Target, a gamma-butyrobetaine hydroxylase-like N-terminal domain-containing protein from Pseudomonadota: MSERWPTEIRLSGDKRILTVAFDGGGRFELPAEYLRVSSPSAEVQGHSPAERKVLGGKRDVAILSVEPIGNYAVKLFFDDMHDTGIYGWDYLFDLGREYRNRWSTYLRELEERGLTRDRVTSAPAKTSHGSGGCGSGGCGCH

Starting design, a 72-residue minibinder: SLEEALRRFLAGEASEEEVVEVAKRMVRETGEGSQEMLIIYFQLQRAVSERNPEAMMEYYERFRRLYERLQQ

Here is the predicted structure of the unmutated complex.
Amino acid sequence: MSERWPTEIRLSGDKRILTVAFDGGGRFELPAEYLRVSSPSAEVQGHSPAERKVLGGKRDVAILSVEPIGNYAVKLFFDDMHDTGIYGWDYLFDLGREYRNRWSTYLRELEERGLTRDRVTSAPAKTSHGSGGCGSGGCGCH
Amino acid sequence: SLEEALRRFLAGEASEEEVVEVAKRMVRETGEGSQEMLIIYFQLQRAVSERNPEAMMEYYERFRRLYERLQQ
């Protein structure tokens, strides 16, 4: 049973900040982007550490709704259609307490992978082929 | 109803999980207003988990009043 109980759960008007506070102390304003890229869902965390995903393109994500799960968690529904993350009270507390370290690690991980926080807008090549993808380099017919 | 689930819970006739499910459904039914409901919901669930009848009554009344307001 969790030792922490929420005393505040509030989504900002623009839906990009979730405020959570706990009895015993700790009040955190958690950006939706941060929550999204830290989702505890297996879709993000995988089934082993090697499967964990570093997600770019989430700068503008918003939380559409917050659903209670039992008495111990909330599920967050994001506007990029991610709805499988169940955030327990201890995890939310850890995310808040460790925000600066976790966020700077995330930014470093994005940079290492050549990713950014910005969404690639949608007239996409289905897959970027990279520089050598078609073997006859420079084919503009994508 | 939530009142009935809480009464049965105190009488040993319903589980905490039954109370959770009734209250959760009511939160979902309030849509946009569910954020304000969420904290009252969790405080009520805390009172239930701690078997604290006075806290259960307090948070049930706050939950019910808000639920009815949001359903209007």

The site is made mostly of strands and loops. The target's Pro6, Ile9, Val66, Pro68, Val74 and Trp89 form a nonpolar patch, bordered by Trp5, Asp23, Glu67, Gly70 and Asn71. The binder lays helix 3 across it, from Gln35 to Arg46, while helix 2 runs past the target's Pro68 to Asn71. All structures and binding effects here are computed predictions, not measurements.

## Trial 1: L38E

L38E, in the binder's helix 3, is predicted to disfavor binding strongly. Leu38 rests against the target's Ile9, Val66 and Pro68, and with glutamate there no reliable pose emerges. The likely cost is that of placing a charge among nonpolar side chains. The starting sequence remains the working design.

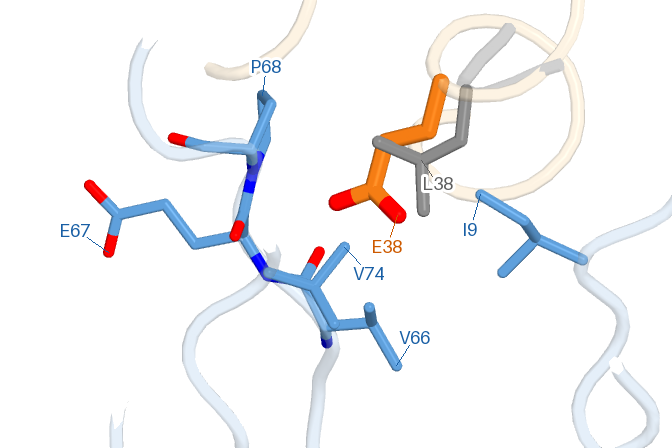
L38E laid onto the earlier pose near the target's Ile9, Val66 and Pro68, with the old side chain gray, the new one orange and target residues blue. Throughout, dashed lines are the polar contacts of just the one model drawn; the description keeps to bonds found in a majority of the models.

## Trial 2: K24L + Y41Q

If K24L + Y41Q is made, binding is likely to be poorer. Both original residues lie against the target's Pro68, and Tyr41 also hydrogen-bonds to the backbone of its Gly70. The variant cannot be placed with confidence. Losing an aromatic ring beside the proline is a plausible cause, but the two changes cannot be separated, and neither is kept.

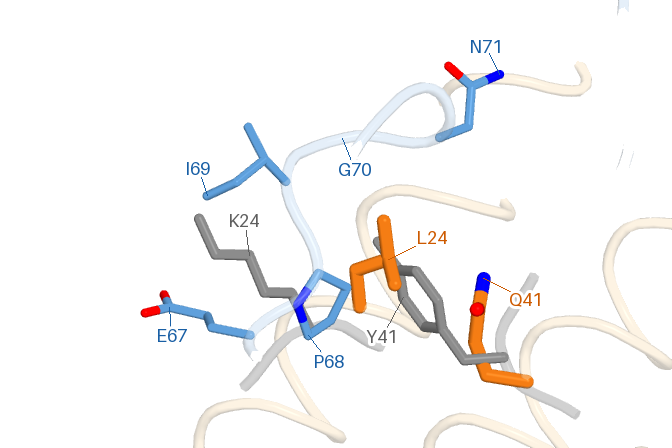
K24L + Y41Q near the target's Glu67, Pro68 and Gly70.

## Trial 3: Q35D + Q45M

Modeled here is Q35D + Q45M, which appears to enhance binding. Asp35 keeps the hydrogen bond that glutamine makes to the backbone of the target's Leu11, and now packs against the target's Arg10, whose positive charge may suit it. Met45 meets the target's Asn71 as glutamine does, but with a less polar side chain. Either could be responsible, and both enter the working design.

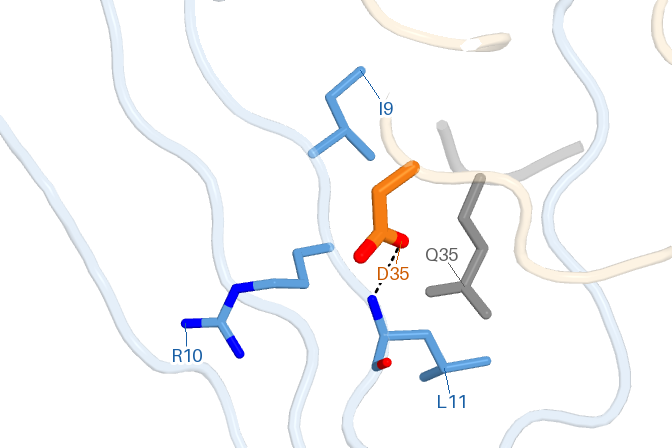
Q35D beside the target's Ile9, Arg10 and Leu11.

## Trial 4: S49H

Following S49H, predicted binding is enhanced. Ser49, further along helix 3, only grazes the target's Met1 and Asn71. Histidine reaches far enough to pack against the target's Trp5 and hydrogen-bond to its Glu3. A polar ring seems well suited to an edge offering both aromatic and polar partners. The change is carried forward.

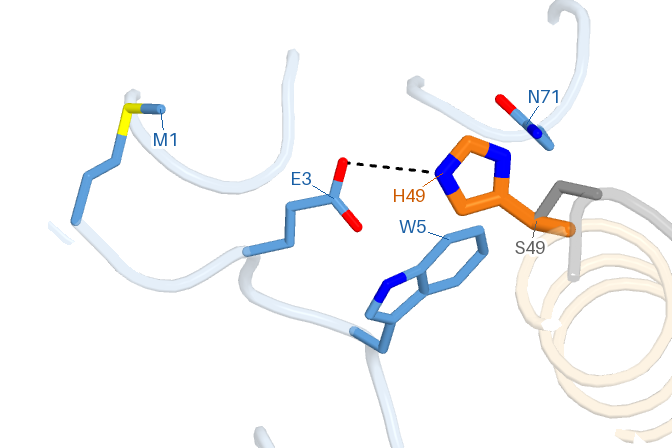
S49H with the target's Met1, Glu3, Trp5 and Asn71.

## Trial 5: F42L

F42L is predicted to disfavor binding strongly. Phe42 sits at the center of the interface, against the target's Pro6, Ile9, Pro68, Asn71, Val74 and Trp89. Leucine retains only Trp89, and the binder's Ile39 also loses touch with the target's Ile9. Being nonpolar is evidently not enough, as the pocket seems to need the breadth of the ring. Phe42 stays.

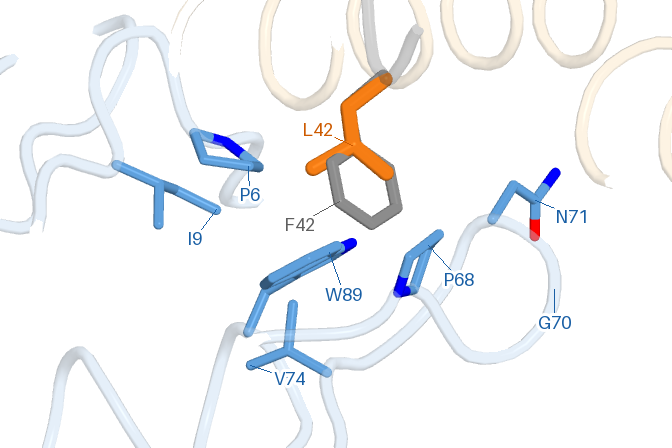
F42L among the target's Pro6, Ile9, Pro68, Val74 and Trp89.

## Trial 6: V20L + L38Y

With V20L + L38Y, binding is likely to be much poorer. Val20 in helix 2 lies against the target's Gly70, and Leu38 covers its Ile9, Val66 and Pro68. Both replacements are larger, and the model finds no dependable arrangement. Crowding at either position could explain this, as could burying the tyrosine hydroxyl. Both changes are dropped.

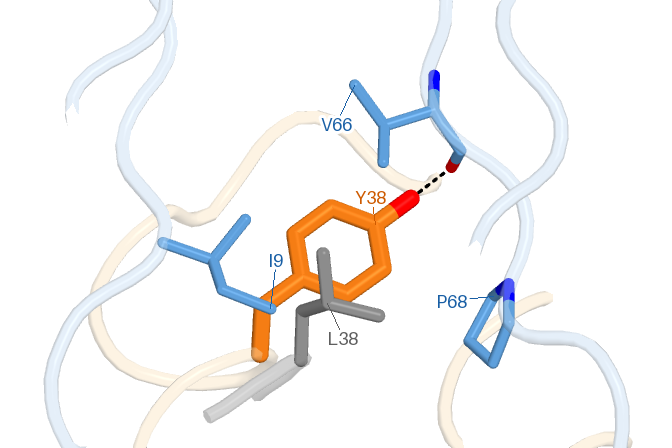
L38Y facing the target's Ile9, Val66 and Pro68.

## Trial 7: E32Q + I39M + Y41F

In the model, E32Q + I39M + Y41F appears to impair binding severely. Ile39 packs along the target from Pro6 to Ile9, whereas methionine only brushes Thr7. Phe41 still meets the target's Pro68 but has no hydroxyl for the Gly70 backbone. In the binder's loop, Glu32 has no steady partner and glutamine makes only faint contact with the target's Ser65 to Glu67. The losses at 39 and 41 are the likelier causes, and nothing is kept.

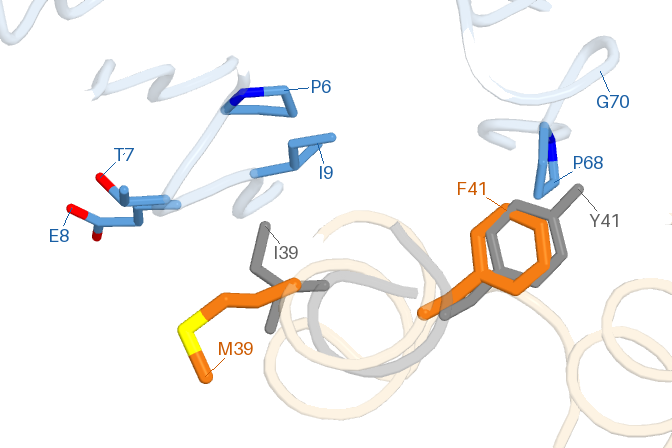
I39M + Y41F with the target's Pro6 to Ile9, Pro68 and Gly70.

## Trial 8: V20Q + F42M + Q43F

Following V20Q + F42M + Q43F, predicted binding is reduced. Met42 holds on to the target's Pro6, Pro68 and Trp89 but loses Ile9, Asn71 and Val74. Phe43 trades a hydrogen bond to the target's Pro6 backbone for packing on Thr7. Gln20 still meets the target's Gly70, and the binder's Lys24 gains a salt bridge to its Glu67. An underfilled pocket would agree with F42L, though this trial does not isolate it. The working design is unchanged.

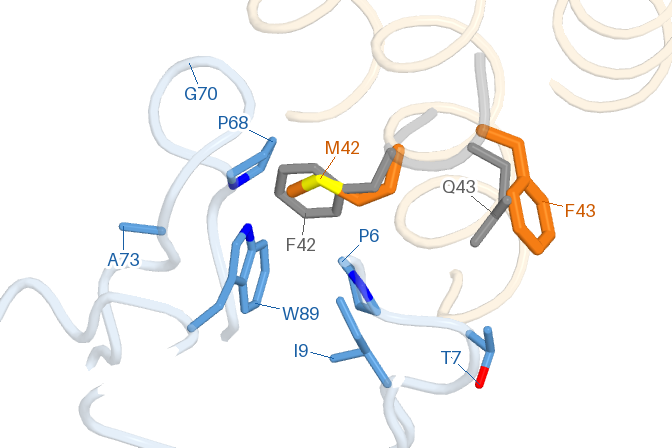
F42M + Q43F near the target's Pro6, Thr7, Ile9, Pro68 and Trp89.

## Trial 9: Y41F + E50V

Y41F + E50V is predicted to disfavor binding. As in trial 7, Phe41 keeps the target's Pro68 and forfeits the hydrogen bond to Gly70. Valine at 50 gives up only a marginal contact with the target's Trp5. The missing hydroxyl is therefore the more plausible cause, and the pair is set aside.

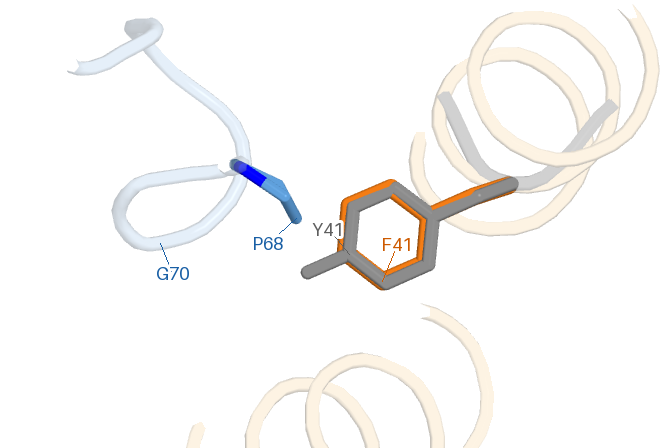
Y41F beside the target's Pro68 and Gly70.

## Trial 10: M45Y

If M45Y is made, binding is likely to be much poorer. Met45 packs against the target's Asn71, and the tyrosine variant has no trustworthy pose. Flexible glutamine and methionine both fit here, which suggests that a bulky, rigid ring lacks room against this loop. Met45 stays.

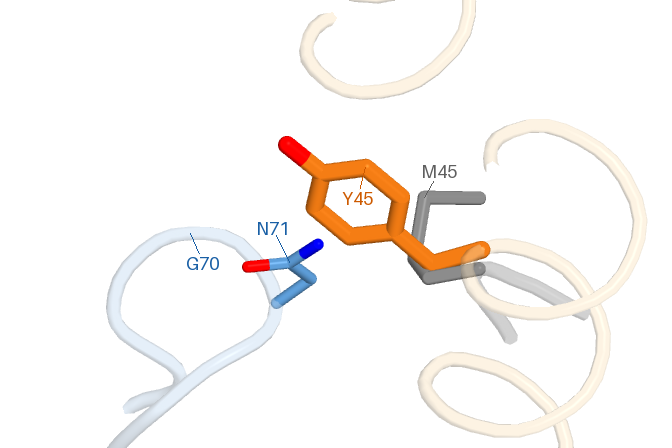
M45Y next to the target's Gly70 and Asn71.

## Trial 11: K24P + E32Q + L38F

The modeled combination K24P + E32Q + L38F appears to impair binding severely. Pro24 only skims the target's Pro68, on which lysine packs, and proline may distort helix 2. Phe38 reaches the same target residues as leucine, and position 32 still has no steady partner. The binder's Val20 and Arg28 pick up the target's Asn71 and Glu67 respectively, while Ile39 loses Pro6. These shifts do not single out a cause, and all three changes are dropped.

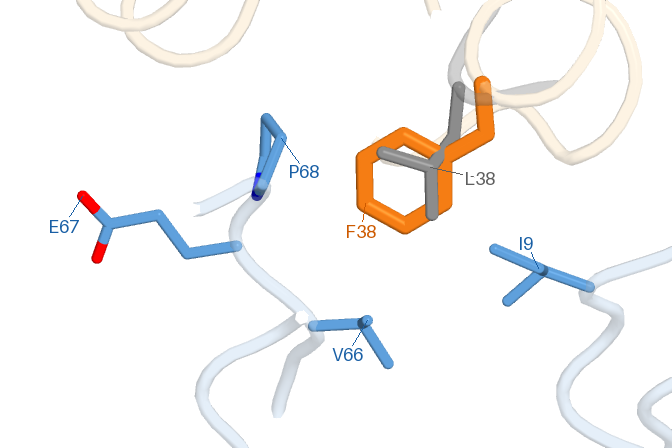
L38F against the target's Ile9, Val66 and Pro68.

## Trial 12: I39F + R46L

Following I39F + R46L, predicted binding is greatly reduced, and the pose becomes uncertain. Arg46 packs on the target's Trp5 and forms a salt bridge with its Asp23, which leucine cannot do. Phenylalanine may also be too bulky where Ile39 lies along the target's Pro6 to Ile9. Either could account for the result, and neither is kept.

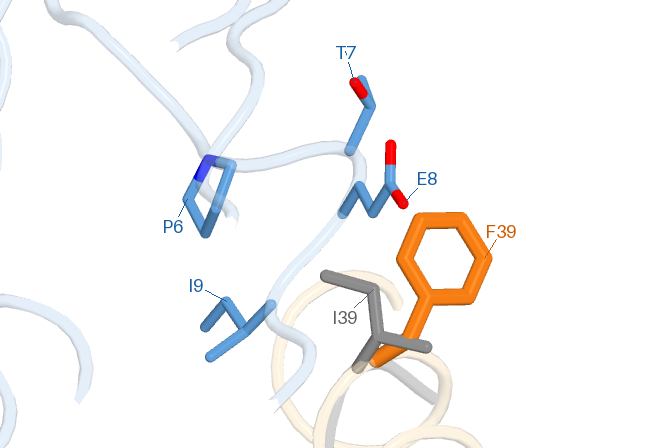
I39F laid onto the earlier pose along the target's Pro6 to Ile9.

## Trial 13: E32V + D35L + E50A

E32V + D35L + E50A is predicted to have a roughly neutral influence on binding. Leu35 gives up the hydrogen bond to the target's Leu11 backbone but packs against Ile9 to Leu11 and Val66. Val32 gains the target's Ser65, Ala50 loses a faint contact with its Trp5, and the binder's Arg46 adds packing on its Asp23. The new packing may simply offset the lost bond. The working design stays as it is.

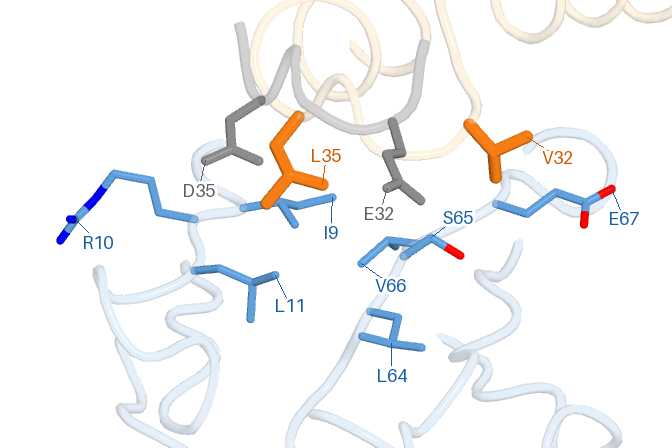
D35L + E32V near the target's Ile9 to Leu11, Ser65 and Val66.

## Trial 14: V20A + I39L

With V20A + I39L, binding is likely to be better. Ala20 draws back from the target's Gly70, Leu39 keeps its Thr7 and Glu8 but releases Pro6 and Ile9, and the binder's Gln43 loses its hydrogen bond to Pro6. Meanwhile the binder's Lys24 gains packing and a salt bridge with the target's Glu67. Helix 2 may settle more favorably, but the contacts do not fully explain the gain. Both changes are carried forward.

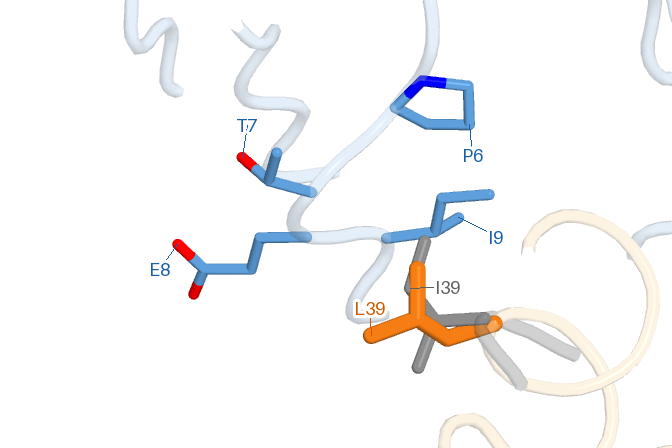
I39L along the target's Pro6 to Ile9.

## Trial 15: R28M + M37L + M57R

Modeled here is R28M + M37L + M57R, which appears to enhance binding. In the working design, Arg28 of helix 2 forms a salt bridge with the target's Glu67, and methionine packs against that residue instead. The binder's Lys24 may already satisfy the charge. Positions 37 and 57 have no steady target contact before or after, so any effect of theirs is probably on the binder's own fold. All three are kept, with the credit unresolved.

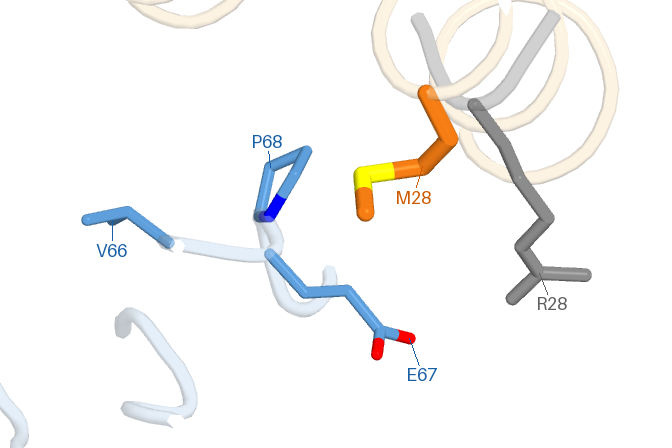
R28M beside the target's Val66, Glu67 and Pro68.

## Trial 16: E32D + L38E

Following E32D + L38E, predicted binding is reduced. The binder's Glu32 by now forms a salt bridge with the target's Lys15, which the shorter aspartate scarcely reaches. Glu38 stays against the target's Val66 and Pro68 but loses Ile9. The result agrees with trial 1, though the lost salt bridge may contribute. Neither change is kept.

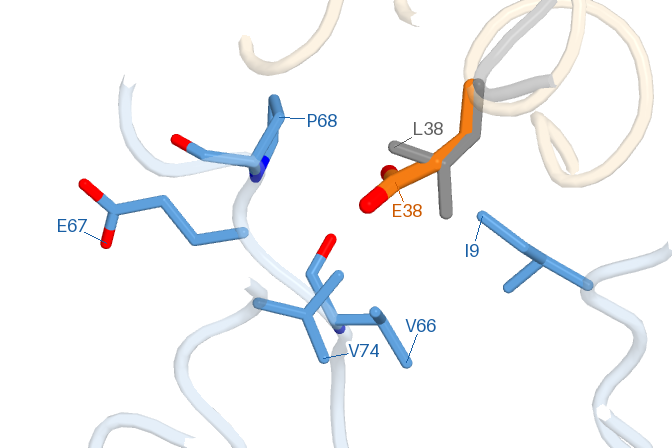
L38E near the target's Ile9, Val66 and Pro68.

## Trial 17: K24S

K24S is predicted to have little influence on binding. Serine loses the packing and salt bridge with the target's Glu67 and only brushes Pro68, while the binder's Ala20 settles against the target's Gly70. Either the salt bridge is worth little or the closer approach compensates. Lys24 is retained.

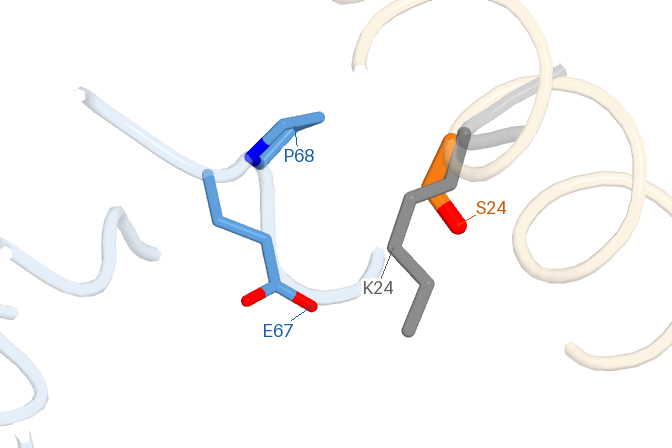
K24S beside the target's Glu67 and Pro68.

## The final design

The best design is the one from trial 15: SLEEALRRFLAGEASEEEVAEVAKRMVMETGEGSDELLLIYFQLMRAVHERNPEAMREYYERFRRLYERLQQ

It carries V20A + R28M + Q35D + M37L + I39L + Q45M + S49H + M57R. It is predicted to bind far better than the start, with a confidently modeled interface in which the binder's His49 now hydrogen-bonds to the target's Asn71.

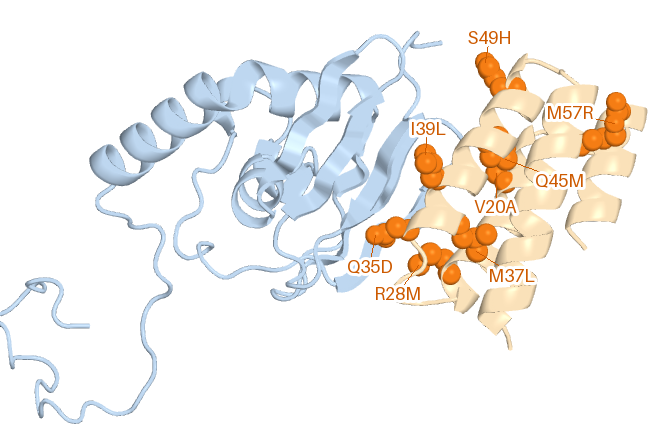
The final complex, with the target pale blue, the binder pale orange and the side chains that differ from the start as orange spheres.

## What this target wants

The predictions favor a closely fitted nonpolar core on the binder's helix 3: phenylalanine at 42, reaching from the target's Pro6 to Val74 and Trp89, and leucine at 38, over its Ile9, Val66 and Pro68. Beside them, they favor tyrosine at 41, apparently for its bond to the target's Gly70 backbone, flexible methionine at 45, and histidine at 49 against the target's Trp5. The best design also has leucine at 39 and arginine at 46, paired with the target's Asp23, though neither was tested alone.

The rim appears more forgiving. Binder position 35 accepts a hydrogen-bonding or a nonpolar side chain, and the salt bridges from 24 and 28 each seem dispensable.

The predictions argue against charge at 38, a smaller side chain at 42 and a bulky ring at 45. On the evidence of combined changes only, they also discourage aromatics at 38 or 39, losing the hydroxyl at 41, and proline at 24.